User: The target is a Tox-MPTase4 domain-containing protein from Chryseobacterium sp. FH2, possibly just one domain of it: MFLRDDATELTIQHEMWHIDDFKKLGFTEYHNTPNWQLEELVWERVWKQKHRWTQEEILESYKYYLTECRKQGGIPKLVEELEKTIK

The starting minibinder is: SSSVVIAILRLAADYGDSLSPESVIRFLLEQVPDPDNEELRRIVERAFRIVRRKRGLISAKYVAYFALFAIGKAFKNDPDVQEAAEKIYNRLQ

Predicted structure:
């Protein structure tokens, strides 16, 4: 029995949260929303439910969110606790 | 072929209860005319992981939404596919 594929449980949940937002926003609005904002919505859920994830998973998700913001000129909602951990 | 992709999306919307989530995703993969379309391939591969991990826990409606999500991203520059996909999306709502 394989214990896992290449995906973590957080990675699976991440994609499912995008689908939840797709259902809520509607087809046109979702596809017109900047990607960094869609990633922010998912990041907020990761942080709100941080007890479900390892510190490593949380940091990887946070760094990914920051990267998407920088790519598109978005202004990230920083978490002081995590900023201290990164540096 | 945009018309085949649209037919598959309609099939998933109309007959999702009669089709397995894995079959719908597999049919979509078989219709990708460019196997080097990395964005579509990654999205579809993630769909396989979700369906495999959540076997028996996700609905046909969820699969239809995911298929529409993936197609909307993969064919964002094809207005005929976008229009047809949005019509199917609205039928699910």
């Amino acid at each position: 029995m394989f214990l896992r594929d290449d995906a973590t449980e957080l990675t699976i949940q991440h994609e499912m949260w995008h689908i939840d937002d797709f259902k809520k926003l509607g087809f046109t609005e979702y596809h017109n929303t900047p990607n960094w904002q869609l990633e922010e919505l998912v990041w907020e859920r990761v942080w709100k439910q941080k007890h479900r994830w390892t510190q490593e998973e949380i940091l990887e998700s946070y760094k990914y969110y920051l990267t998407e913001c920088r790519k598109q000129g978005g202004i990230p909602k920083l978490v002081e606790e995590l900023e201290k951990t990164i540096k | 072929s945009s018309s085949v992709v649209i037919a598959i999306l309609r099939l998933a919307a109309d007959y999702g209860d009669s089709l397995s989530p894995e079959s719908v995703i597999r049919f979509l993969l078989e219709q990708v005319p460019d196997p080097d379309n990395e964005e579509l391939r990654r999205i579809v591969e993630r769909a396989f992981r979700i369906v495999r991990r959540k076997r028996g826990l996700i609905s046909a409606k969820y699969v239809a939404y995911f298929a529409l999500f993936a197609i909307g991203k993969a064919f964002k520059n094809d207005p005929d596919v976008q229009e047809a996909a949005e019509k199917i999306y609205n039928r699910l709502q």

Where do they meet?

Advisor: The site is mostly helical. Binder helix 3 faces target E9, I12, E15 and M16, helix 4 lies against target I19, F22 and their neighbours, and helix 5 covers the region around target G26 and F27. All structures and binding effects here are inferred by computation, not observed. Each round mutates the binder's best design so far, called the baseline.

User: What does Y89I do in helix 5?

Advisor: It is predicted to be strongly deleterious. The tyrosine rests on target F22, G26 and F27 and hydrogen-bonds to the backbone of F22, K23 and G26. With isoleucine, no reliable complex emerges. A short, branched side chain probably cannot replace the broad ring.

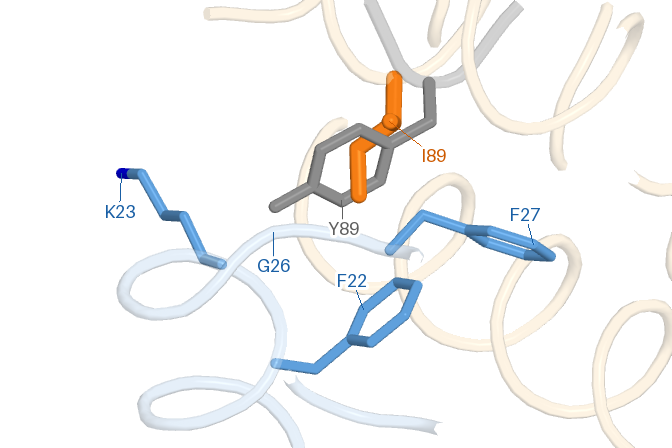
Y89I beside target F22, K23, G26 and F27, with the old side chain gray, the new one orange and target residues blue. Only one of the repeated predictions is pictured each time, with dashes for its possible hydrogen bonds; the text follows the consensus of the predictions, so the two can differ.

User: And R53K in helix 3?

Advisor: The prediction is deleterious. Arginine forms a salt bridge with target E9 and a hydrogen bond to the A7 backbone, whereas lysine only lies against I12. The charge is unchanged, so arginine's reach and multiple donors may be what matter.

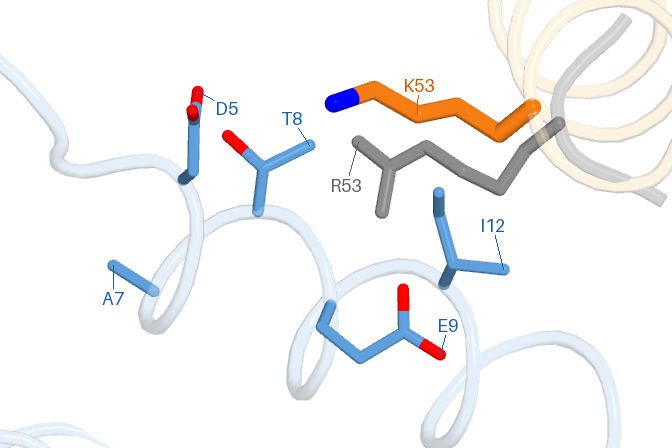
R53K with target A7, E9 and I12.

User: What about Y65E in helix 4?

Advisor: Y65E is predicted to be strongly deleterious. Tyrosine leans on target K23, and with glutamate the binding mode becomes uncertain. Although an acid could pair with that lysine, a ring against its hydrocarbon stem seems more useful.

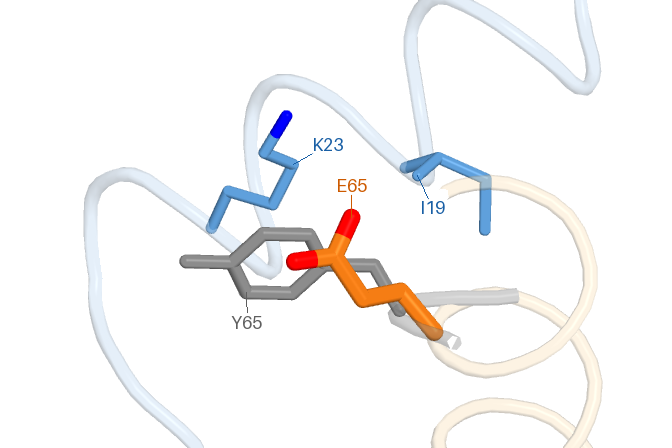
Y65E with target I19 and K23.

User: How does F69M fare in the same helix?

Advisor: It is predicted to be beneficial and becomes the baseline. Methionine keeps the packing on target H18, I19, F22 and Y30, and its backbone gains a hydrogen bond to H31. Binder Y65 now reaches target I19, and binder Q93 bonds to the K23 backbone. A flexible side chain may let the helix settle more closely.

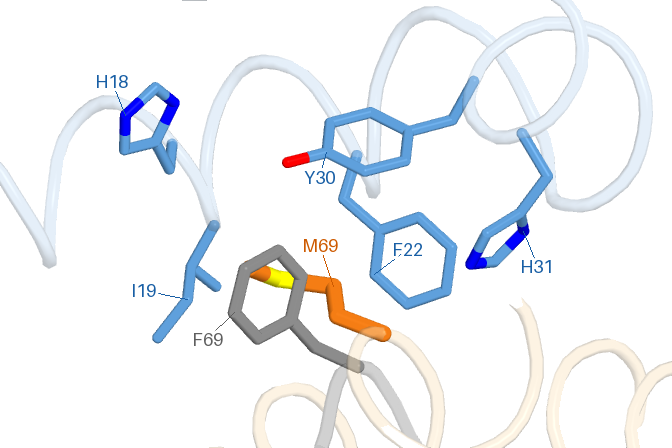
F69M among target H18, I19, F22, Y30 and H31.

User: What if R46L, E86A and Y89R come together?

Advisor: A strongly deleterious effect is predicted. No dependable pose remains once the binder gives up R46's salt bridge to target E15, E86's hydrogen bond to T28 and the ring at 89. Losing that ring is a plausible cause, but it is not isolated.

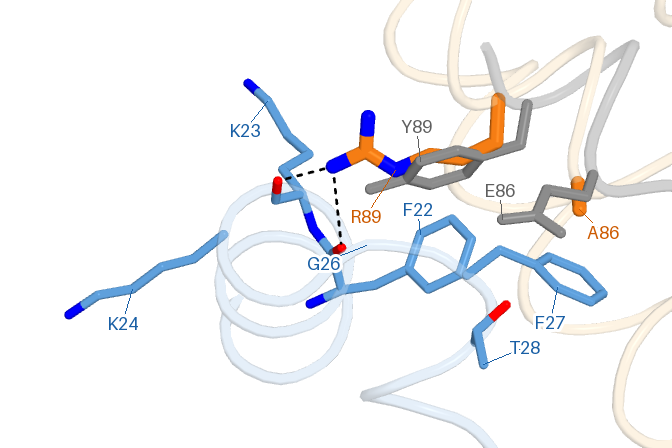
Y89R and E86A near target F22, K23, F27 and T28.

User: And R53M, F66V and Y89F?

Advisor: The set is predicted to be neutral, so the baseline stays. M53 keeps contact with target I12 but loses the A7 bond, and V66 still meets I19. F89 covers target F22, K23, G26 and F27 without tyrosine's hydrogen bonds, suggesting that the ring matters more than the hydroxyl.

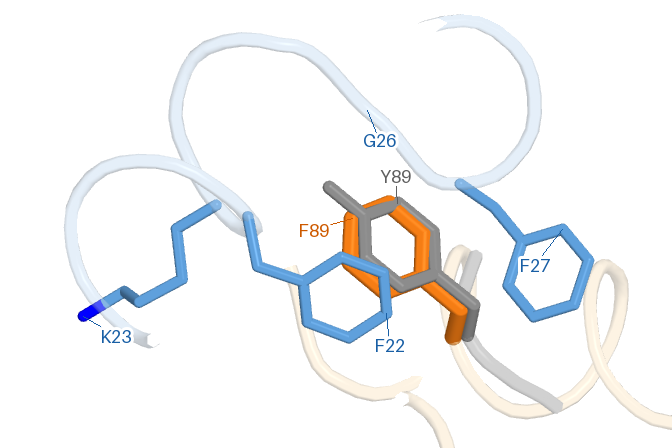
Y89F with target F22, K23, G26 and F27.

User: What happens with L68A in helix 4?

Advisor: That is predicted to be deleterious. Alanine still touches target F22, but other contacts go: binder Y65 with I19, Q82 with F27, and Y89's bond to G26. Leucine's bulk may help seat both helices 4 and 5.

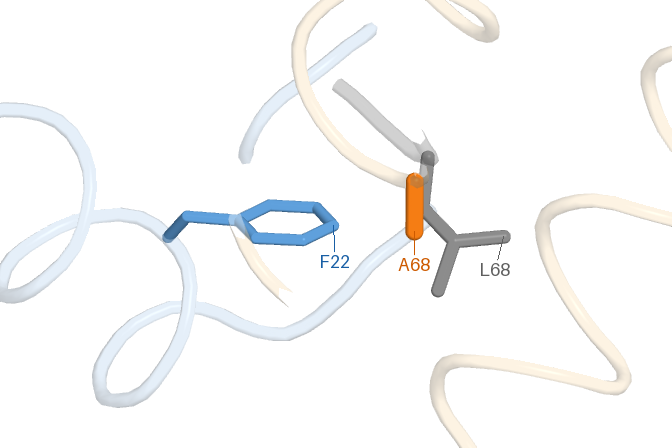
L68A beside target F22.

User: How about M69W, K73N, A85I and Y89E?

Advisor: Together they are predicted to be strongly deleterious, with no credible complex. Larger residues replace M69 among the target's rings and A85 against target F27, while K73 had only grazed H31 and N35. Crowding could contribute, as could an acid replacing the ring at 89.

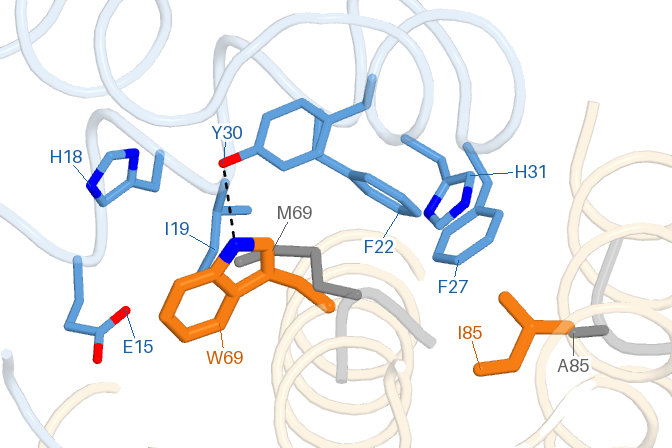
M69W and A85I near target H18, I19, F22, F27 and Y30.

User: What does Y89L do alone?

Advisor: It is predicted to be strongly deleterious. Leucine still packs against target F22, G26 and F27, but tyrosine's hydrogen bonds vanish, along with those from binder E86 to T28 and Q93 to K23. Since phenylalanine was tolerated in combination, flat shape appears to count beyond hydrophobicity.

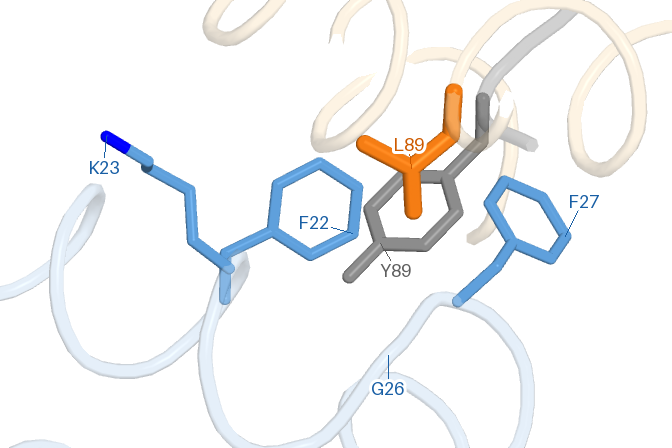
Y89L with target F22, K23, G26 and F27.

User: And K54M, M69F and G72F?

Advisor: This combination is predicted to be deleterious. F72 adds packing on target F22, F27, Y30 and H31, yet M54 loses the salt bridge to E9 and F69 loses the backbone bond to H31. The reversal at 69 undoes an earlier gain, so F72's own effect is unclear.

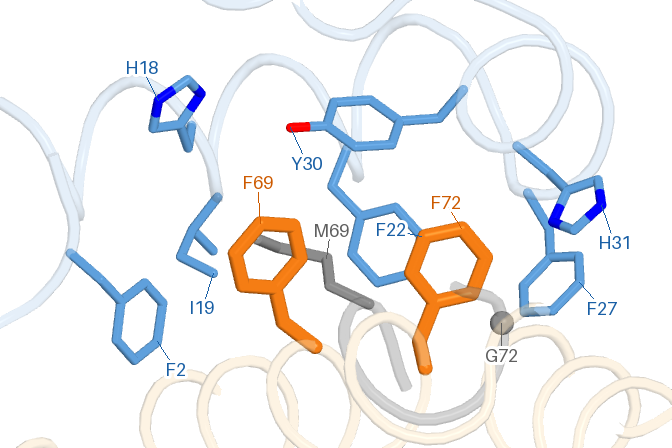
M69F and G72F among target H18, I19, F22, F27, Y30 and H31.

User: What of Y65K, F66L and Q93H?

Advisor: They are predicted to be strongly deleterious, leaving the pose unresolved. In the baseline, Y65 spans target I19, F22 and K23, F66 touches I19, and Q93 bonds to the K23 backbone. A charge at 65 is again suspect, though not separated from the other mutations.

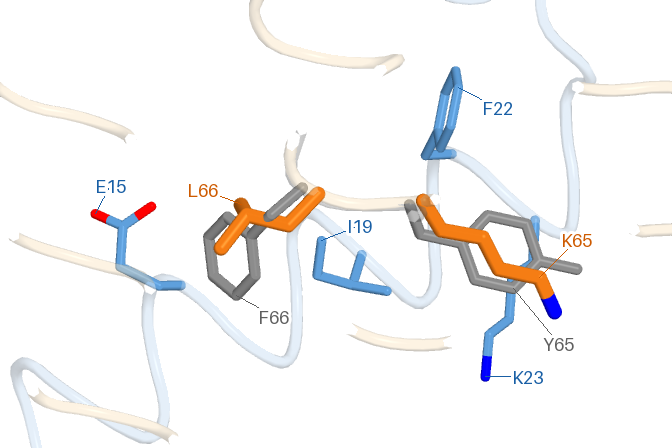
Y65K and F66L near target I19, F22 and K23.

User: What do Y15L, F66Y, A85G and Y89F do?

Advisor: This round is predicted to be beneficial, and all four enter the baseline. Y66 stays on target I19, G85 largely withdraws from F27, and F89 covers the patch from F22 to F27. Binder L68 now reaches target F27, and K73 hydrogen-bonds to H31 and N35, although the contacts of Y65 with I19 and Q93 with K23 lapse. Position 15, in helix 1, has no lasting target contact. The interface may have reseated, but no single mutation can be credited.

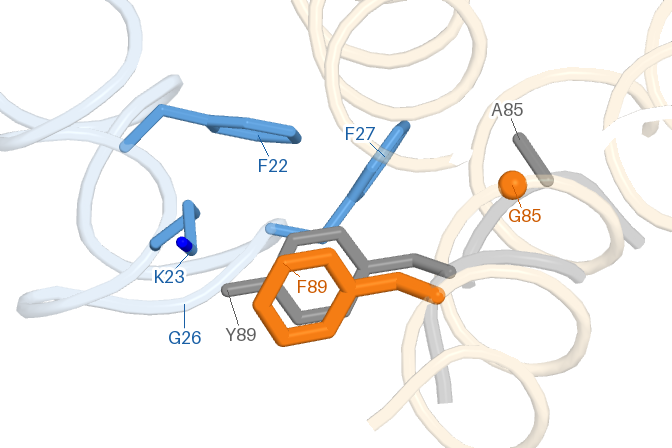
Y89F and A85G with target F22, K23, G26 and F27.

User: And Y62K, E86A and F89H?

Advisor: The predicted effect is neutral, and they are not kept. K62, in helix 4, touches target I19 but loses tyrosine's bonds to M16 and D20, while A86 loses the T28 bond. H89 preserves the ring packing and bonds to the target F22 backbone, which may offset those losses.

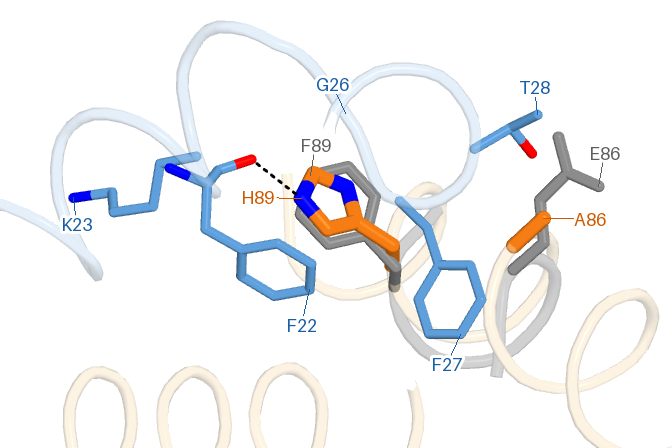
F89H and E86A with target F22, K23, G26, F27 and T28.

User: How do R46Y, G72E and E86F fare?

Advisor: They are predicted to be strongly deleterious, and no trustworthy pose results. Rings replace R46, now against target L3, and E86, beside F27 and T28. Glutamate at 72 may force a charge into a tight space by target F27 and H31, but the cause is not isolated.

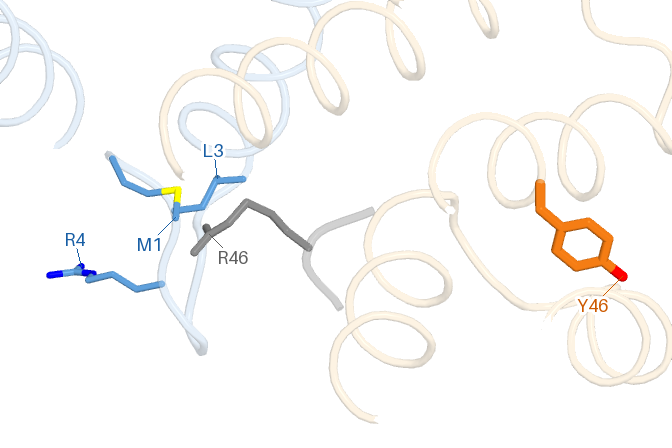
R46Y laid onto the earlier design's pose, near target M1, L3 and R4.

User: What about I50E, K54M, Y65F and G72S?

Advisor: These are predicted to be deleterious. F65 packs on target I19, F22 and K23, and S72 bonds to H31. In helix 3, however, E50 loses isoleucine's contact with target E15, perhaps through charge repulsion, and M54 again forfeits the E9 salt bridge. Those losses may outweigh the gains.

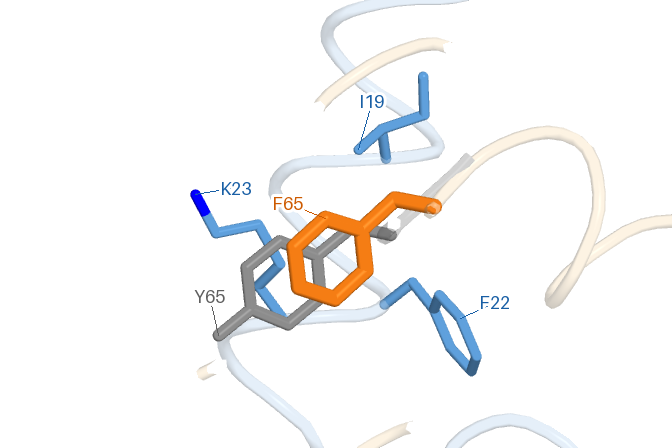
Y65F with target I19, F22 and K23.

User: What does R49I do in helix 3?

Advisor: It is predicted to be neutral and is not adopted. A hydrogen bond to the target R4 backbone gives way to packing on L3 and R4, while binder R52 gains a salt bridge to D5. The exchange appears about even.

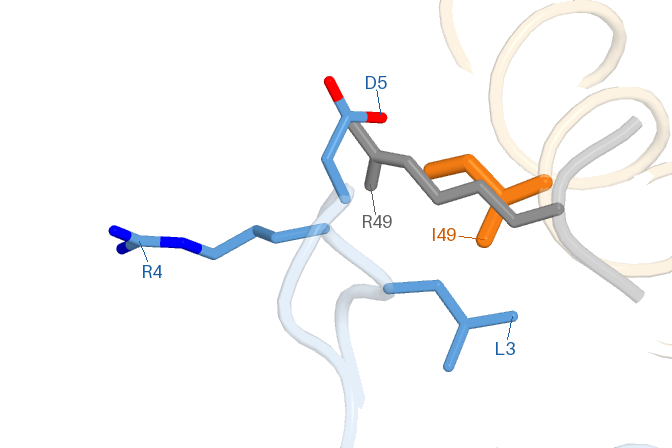
R49I beside target L3, R4 and D5.

User: And I6V and D14A together with R49I?

Advisor: The three are predicted to be beneficial and join the baseline. I49 again lies on target L3 and R4, binder I50 gains L3, and L68 loses F27. Since R49I alone was neutral, the helix 1 mutations seem to contribute. Neither has a persistent target contact, so contacts do not explain how, though alanine's preference for helices might steady the fold.

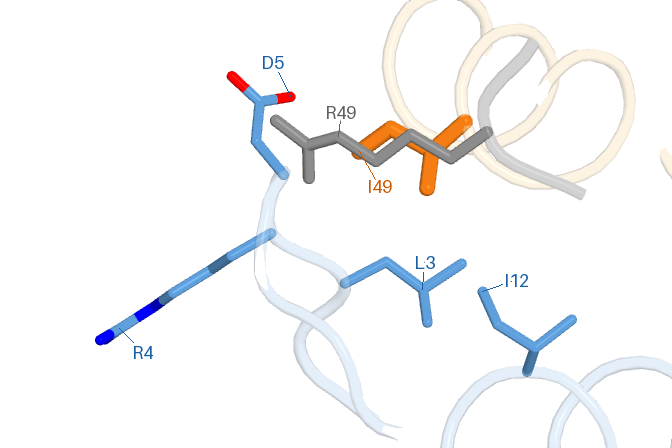
R49I with target L3, R4, D5 and I12.

User: Which design comes out best overall?

Advisor: That one, which carries I6V, D14A, Y15L, R49I, F66Y, F69M, A85G and Y89F. It is predicted to bind far better than the start, with a confidently modelled interface.

Its sequence is: SSSVVVAILRLAAALGDSLSPESVIRFLLEQVPDPDNEELRRIVERAFIIVRRKRGLISAKYVAYYALMAIGKAFKNDPDVQEAGEKIFNRLQ

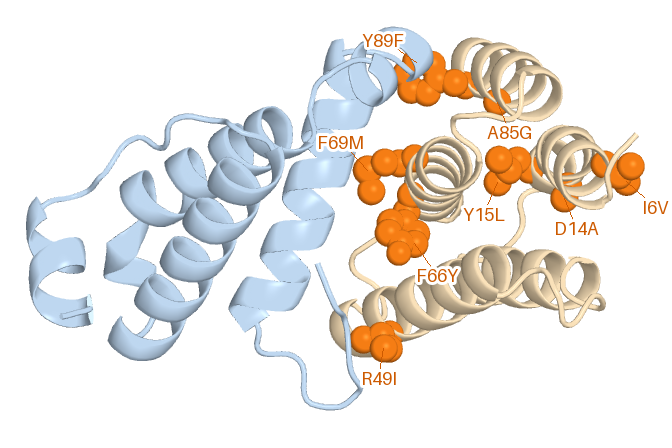
The final complex, with the target pale blue, the binder pale orange and side chains that differ from the start as orange spheres.

User: What does this target want from a binder?

Advisor: The predictions favor a flat ring at binder position 89, over target F22, K23, G26 and F27. Tyrosine, phenylalanine and histidine all appear compatible, whereas isoleucine and leucine are strongly deleterious. In helix 4, they favor an aromatic residue at 65 against target K23, leucine over alanine at 68 against F22, and methionine over phenylalanine at 69 among H18, I19, F22 and Y30.

Around that core, arginine is preferred to lysine at 53, near target A7 and E9. Evidence from combined mutations more tentatively supports K54 for its salt bridge to E9 and a nonpolar residue at 50. Positions 49, 62, 66 and 86 seem more tolerant.

The modelled results argue against charges at 65 and, less directly, at 89. They also caution against trading established contacts for new ones, since added packing need not improve predicted binding.